The target was a transglycosylase SLT domain protein from Gammaproteobacteria, possibly a single domain of it.

Target sequence: MFYASTTFFKDCFNNAARDYQLDANLLLAIAYRESAFKPNAINYVSPSSYAIGLMQIHSQNFNELARFGITDQQLREESCLNVYTCAYYLAKFR

Starting nanobody, numbered sequentially: QVQLVESGGGLVQAGGSLRLSCAASGFTVSDYYNAWYRQAPGKQRELVAAIFSDGSTMYADFVKGRFTISRGNAKNTVYLQMNSLSVEDTAVYYCATLIFGIEVGLSRYWGQGTQVTVSS

Computed backbone of the complex, before any changes:
Amino acid sequence: MFYASTTFFKDCFNNAARDYQLDANLLLAIAYRESAFKPNAINYVSPSSYAIGLMQIHSQNFNELARFGITDQQLREESCLNVYTCAYYLAKFR
Amino acid sequence: QVQLVESGGGLVQAGGSLRLSCAASGFTVSDYYNAWYRQAPGKQRELVAAIFSDGSTMYADFVKGRFTISRGNAKNTVYLQMNSLSVEDTAVYYCATLIFGIEVGLSRYWGQGTQVTVSS
């Protein structure tokens, strides 16, 4: 049980799920599986292929996200943005 | 076109109060995620407060109950009421909006910032 981790981000998960018409439990499961709720997680497949943050947003998406006004540094630093970005991609593929 | 314009910053004595306003155009503030950030010289930009589309709010730990984020429907404006200010609150304050939706996608917008200076 993450004392501050899951409680601190609860509003992010609930609202992102509502705003993209997803199950909040799906977003929570992804955060657990991808980062164990560690907002600073960075996982490299190679120097140019890596995933960042709570939801492990993959570097292949960074050029598109930059066109939306979202930088990789922001995805590292802002957990709510990281969750909303994941929710966006989940909704896009459904 | 989306615009965010902050106002209400200025010089204030420690213990004082300020109310920041973020006037929005091109979207309805109550539909989206709106937040206030701040950046002090030599520091990284940090979240201060956020208000979600459902009206729920989130605050950084350093706020300690001193600040309140809200929004005004008639003015399409997001507010930050800052009370019990201290020198450590000196920063440029930015409002930001994340616009989202299944059909509209995802986009981030920032205001220009307003300076808050707290003197002892």

All structures and effects on binding described here were computed, and none was tested experimentally.

The first design, Phe52Ser with Asp54Ser in CDR2, scored above the starting nanobody and became the template. Phe52 had rested against the target's Asp11, Cys12, Asn15 and Cys80, and Asp54 had formed a salt bridge with its Arg18. The binder now shifted, bringing Ser52 against target Phe8 and Ser54 into a hydrogen bond with target Asn15, while the framework reached target Phe2 and Gln73. Smaller side chains may have allowed a better seating, though neither replacement was tested alone.

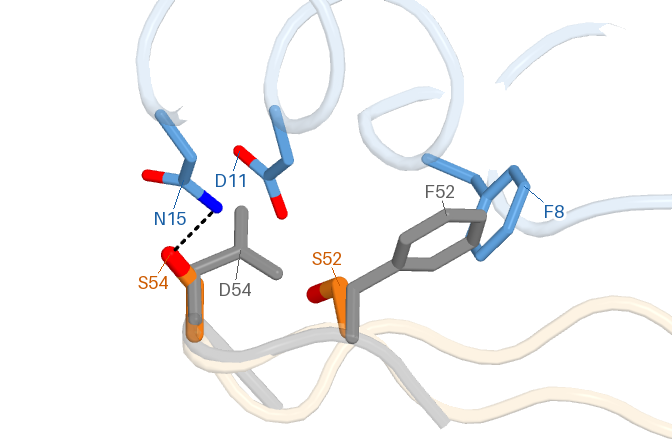
Phe52Ser and Asp54Ser near target Phe8, Asp11 and Asn15, with the old binder overlaid on the new pose (old side chains gray, new orange, target blue). Here and below, any dashes link polar atoms that lie close in one sampled model; the description keeps to bonds found in a majority of the models.

Ser52Gly in CDR2 with Gly105Ala in CDR3 scored below the template. Position 52 nearly lost touch with target Phe8. Ala105 met target Phe68, but the backbone hydrogen bonds from binder 105 to target Tyr20 and from binder 102 to target Asp19 disappeared, possibly because the loop needed glycine's flexibility.

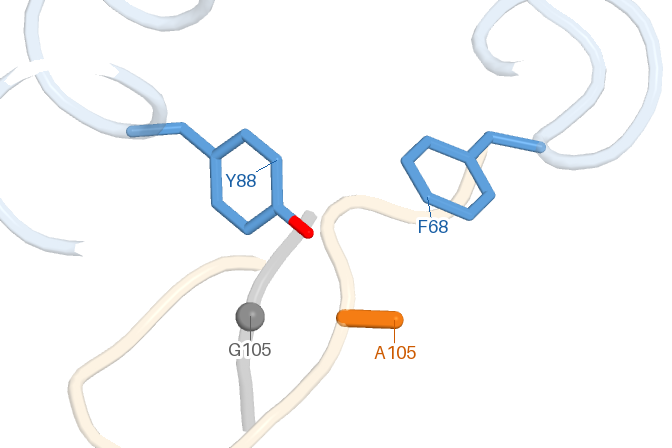
Gly105Ala with target Phe68 and Tyr88.

Combining Tyr33Arg, Met58Lys and Ile102Leu put the design far below the template. It could not be placed reliably, so its contacts were unknown. In the template, Tyr33 of CDR1 had covered target Phe8, Cys80 and Tyr84, and Met58 of CDR2 had covered target Phe2, Ala4 and Phe8. These largely nonpolar surfaces probably suited charged side chains poorly.

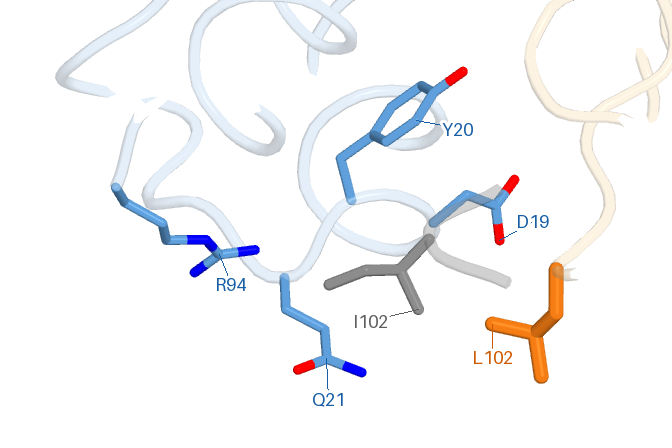
Ile102Leu overlaid on the template's pose, with target Asp19, Tyr20, Gln21 and Arg94.

Tyr33Trp with Phe100Arg also scored far below the template. Tryptophan lay against target Glu78, Cys80 and Leu81, giving up tyrosine's contacts with Phe8 and Tyr84 and its hydrogen bond to Glu78. In CDR3, Arg100 bonded to the backbone of target Asp19 but likewise left Tyr84. The lost aromatic contacts may have mattered, as may two hydrogen bonds lost from CDR2.

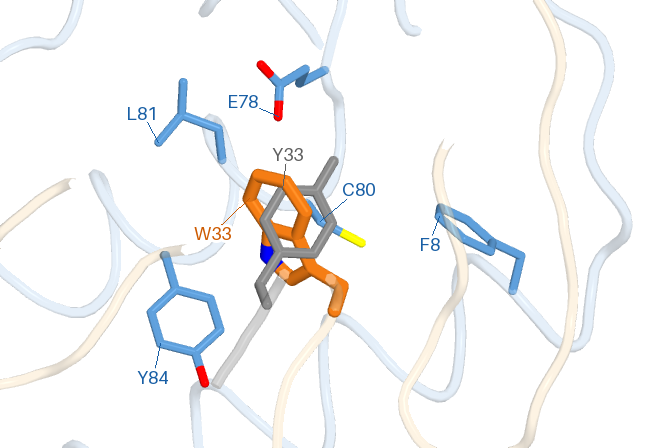
Tyr33Trp with target Phe8, Glu78, Cys80, Leu81 and Tyr84.

The single CDR3 replacement Arg108Met scored above the template and was carried forward. Arginine had made a salt bridge with target Glu78 and a hydrogen bond with target Gln74. Methionine gave up both, kept the backbone pairing with target Phe68 and added contact with target Leu81, while the binder's Tyr37 and Trp110 engaged Gln74. Covering the leucine was apparently worth more than the charge pair, whose partners must pay to shed water.

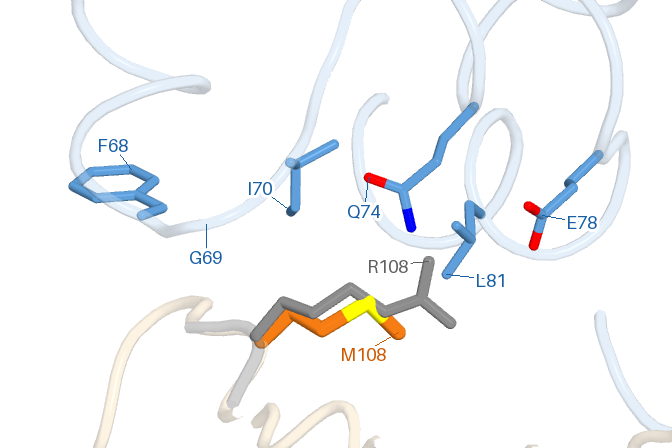
Arg108Met with target Phe68, Gly69, Ile70, Gln74, Glu78 and Leu81.

With Ala50Leu and Phe100Ile, the design fell far below the new template. Ala50 in CDR2 had touched target Phe8, and Phe100 had lain across target Asp19, Tyr20 and Tyr84. Neither new residue held a stable contact, and the binder's Tyr33 and Ser52 also lost Phe8. Leucine may have been too bulky there, though its effect could not be separated from isoleucine's.

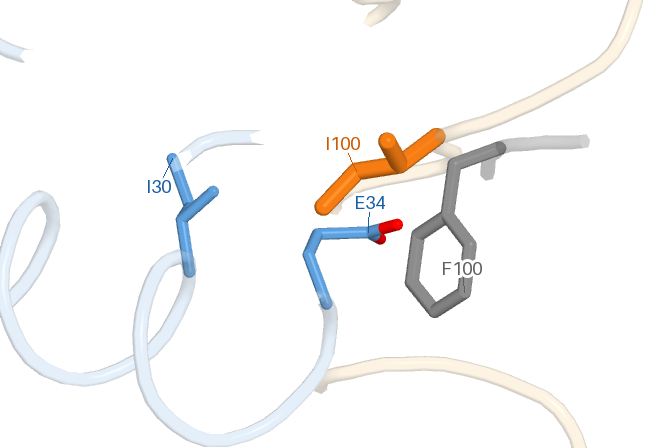
Phe100Ile with target Ile30 and Glu34, the old binder overlaid on the new pose.

A design carrying Tyr33Arg, Met58Lys and Leu106Ile scored far below the template. Arg33 traded a broad nonpolar footprint for a salt bridge with target Glu78, and Lys58 abandoned target Phe2, Phe8 and Phe9. Ile106 in CDR3 stayed against target Ile70 and Tyr88, making the two charged replacements the likelier cause.

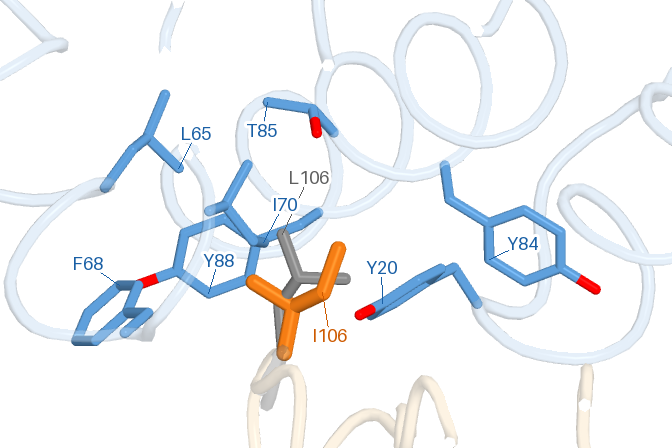
Leu106Ile among target Tyr20, Leu65, Phe68, Ile70, Tyr84, Thr85 and Tyr88.

Ser56Asn, Gly105Asn and Ser107His together scored below the template. Asn56 in CDR2 kept the hydrogen bond to target Asp11, Asn105 bonded to target Tyr88, and His107 settled against target Phe68. Despite the added contacts, CDR3 lost the same backbone bonds to target Asp19 and Tyr20 as in the Ala105 design, again suggesting a need for glycine.

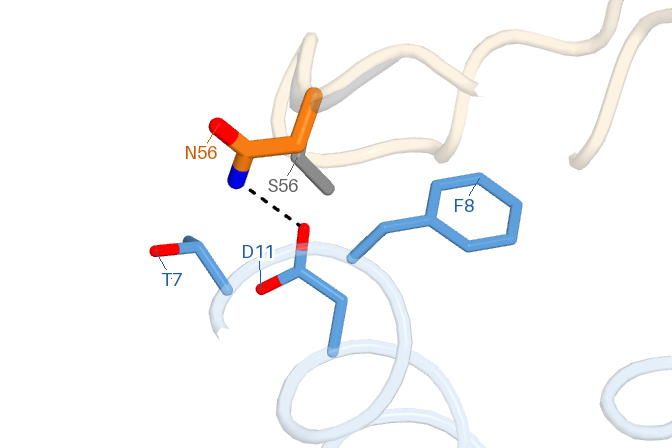
Ser56Asn with target Thr7, Phe8 and Asp11.

The CDR2 pair Ser54Ile and Tyr59Asn came in below the template. Ser54 had hydrogen-bonded to target Asp11 and Asn15, whereas isoleucine, lacking a hydroxyl, only leaned on Asp11. Backbone pairing also broke between binder 59 and target Tyr3, and between binder Asp61 and target Met1. Either set of losses could have explained the result.

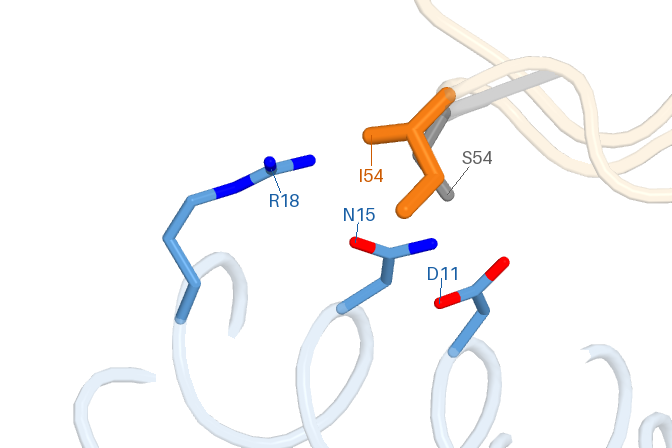
Ser54Ile with target Asp11, Asn15 and Arg18.

Ser54Asp, Leu106Ile and the reversion Met108Arg scored far below the template. Asp54 lost serine's hydrogen bonds and put a negative charge beside target Asp11. Arg108 regained its salt bridge with target Glu78 but left Leu81, while Ile106 kept leucine's contacts. Charge repulsion probably added to the cost of restoring arginine.

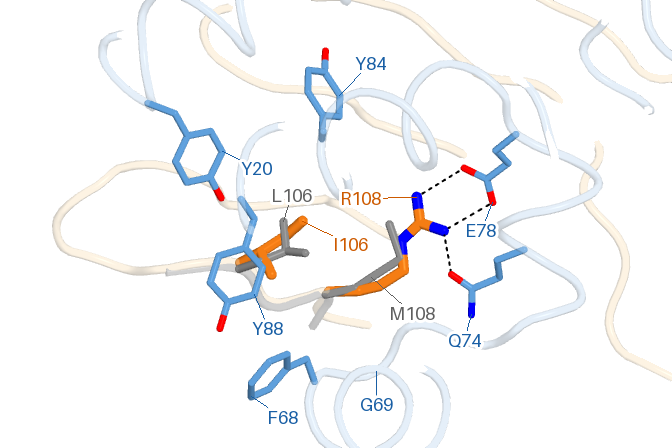
Leu106Ile and Met108Arg with target Tyr20, Phe68, Gly69, Gln74, Glu78, Tyr84 and Tyr88.

Val29Ile, Phe100Asp and Leu106Ile lifted the design above the template, and all three were kept. Position 29 in CDR1 had no lasting target contact before or after. Ile106 lost target Thr85 but added Phe68 and Tyr84, and the binder's Ser52 and Ser53 gained hydrogen bonds to target Asp11 and Arg18, respectively. Asp100 retained phenylalanine's contacts but sat near the like charge of target Asp19, so the contacts did not fully explain the gain, and no one replacement could be credited.

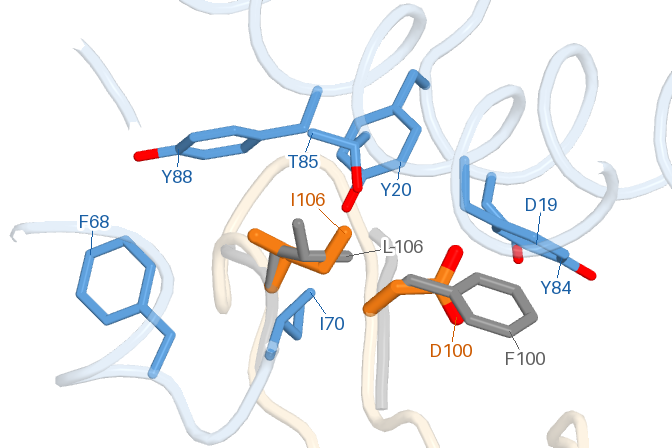
Leu106Ile and Phe100Asp with target Asp19, Tyr20, Phe68, Ile70, Tyr84, Thr85 and Tyr88.

Thr57Asn with Tyr59Leu scored about level with this template, which was retained. Position 57 only grazed the target in either form, and Leu59 preserved the pairing with target Tyr3. That bond used the main chain, which may explain why a different side chain was tolerated.

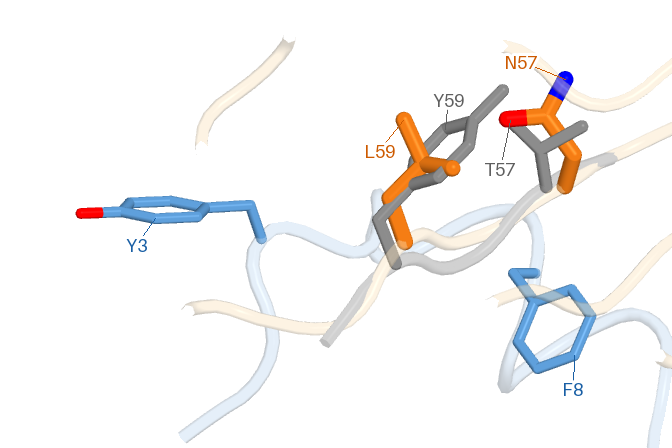
Tyr59Leu and Thr57Asn with target Tyr3 and Phe8.

The combination of Tyr59Lys, Gly101Pro and Gly105Asp landed far below the template. Lys59 still paired with target Tyr3, pointing to CDR3 as the likelier problem. Both glycines had made backbone hydrogen bonds to target Tyr20, and these vanished along with the bond from binder Ile102 to target Asp19. Asp105 lay against target Tyr88 instead. Proline restricts the backbone and lacks an amide hydrogen, so it may have disrupted the loop further.

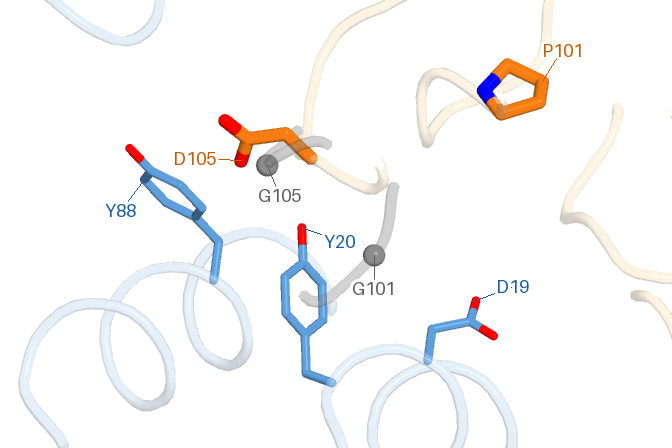
Gly105Asp and Gly101Pro with target Asp19, Tyr20 and Tyr88.

Ile106Met alone scored on a par with the template and was not adopted. Methionine kept target Ile70, Tyr84 and Tyr88 and exchanged Phe68 for Thr85, although binder Gly101 lost its bond to target Tyr20. This hydrophobic patch seemed to accept more than one side-chain shape.

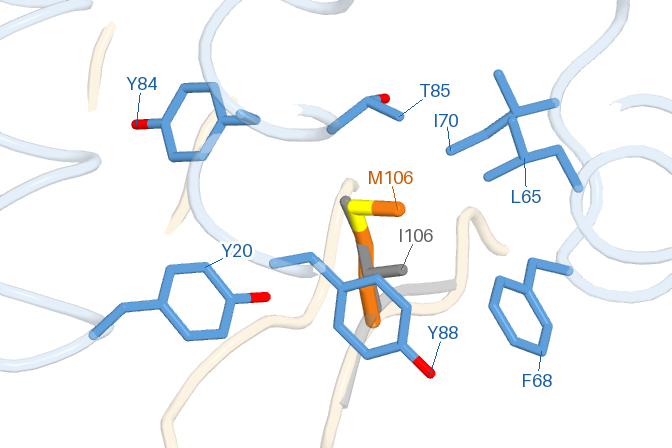
Ile106Met among target Tyr20, Leu65, Phe68, Ile70, Tyr84, Thr85 and Tyr88.

Ser53Trp with Met108Gln scored far below the template, and no dependable pose emerged. Ser53 had hydrogen-bonded to target Asn15 and Arg18, and Met108 had covered target Gly69 and Leu81. Bulk at the polar site or polarity at the nonpolar one could have been responsible.

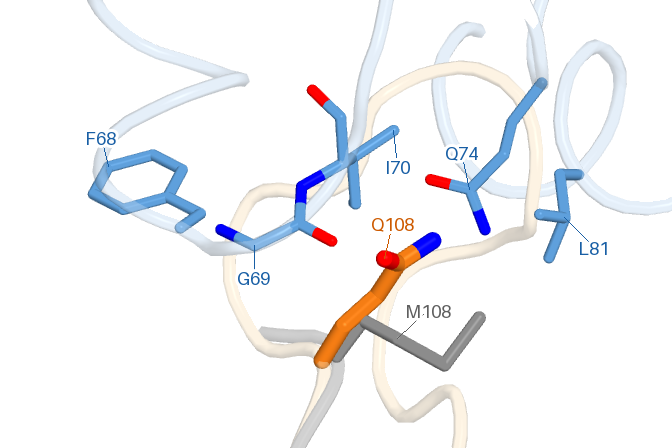
Met108Gln overlaid on the template's pose, with target Phe68, Gly69, Ile70, Gln74 and Leu81.

Tyr33Ile, Tyr59Ile and Ile106Trp left the design far below the template, with a placement too uncertain to give contacts. Ile33 removed the ring that had spanned target Phe8, Cys80 and Leu81, and Trp106 may have overfilled the patch around target Ile70 and Tyr88.

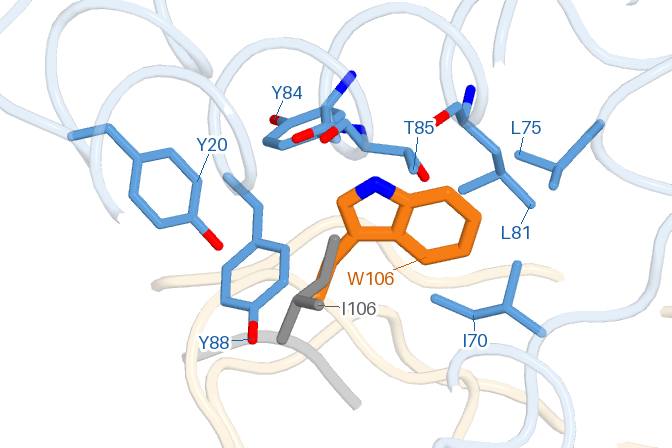
Ile106Trp overlaid on the template's pose, with target Tyr20, Ile70, Leu75, Leu81, Tyr84, Thr85 and Tyr88.

The best design carried Val29Ile, Phe52Ser, Asp54Ser, Phe100Asp, Leu106Ile and Arg108Met. It scored far above the starting nanobody, and its interface was predicted with confidence.

Final sequence: QVQLVESGGGLVQAGGSLRLSCAASGFTISDYYNAWYRQAPGKQRELVAAISSSGSTMYADFVKGRFTISRGNAKNTVYLQMNSLSVEDTAVYYCATLIDGIEVGISMYWGQGTQVTVSS

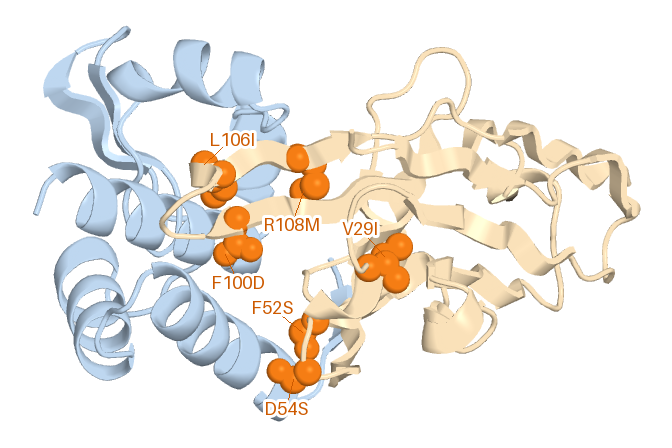
The final complex, with the target pale blue, the binder pale orange and side chains that differ from the start as orange spheres.

Overall, the predictions favored uncharged cover for the target's nonpolar surfaces: tyrosine at binder position 33 against Phe8, Cys80 and Leu81, methionine at 58 against Phe2, Phe8 and Phe9, and a medium hydrophobic side chain at 106 against Ile70, Tyr84 and Tyr88. Methionine at 108, beside target Leu81, was the only gain isolated by a single replacement. Facing target Asp11, Asn15 and Arg18, they favored small hydrogen-bonding serines at 52, 53, 54 and 56. Glycines at 101 and 105 accompanied CDR3's backbone bonds to target Asp19 and Tyr20. Position 59 tolerated tyrosine or leucine, both paired with target Tyr3, and position 100 tolerated phenylalanine or aspartate, both touching target Tyr84.

The predictions disfavored designs with positive charges at 33 and 58, aspartate or isoleucine at 54, larger residues at 50 or 53, tryptophan at 33 or 106, or replacements of Gly101 or Gly105. Each of these was tried only alongside other replacements, so its individual cost remained uncertain.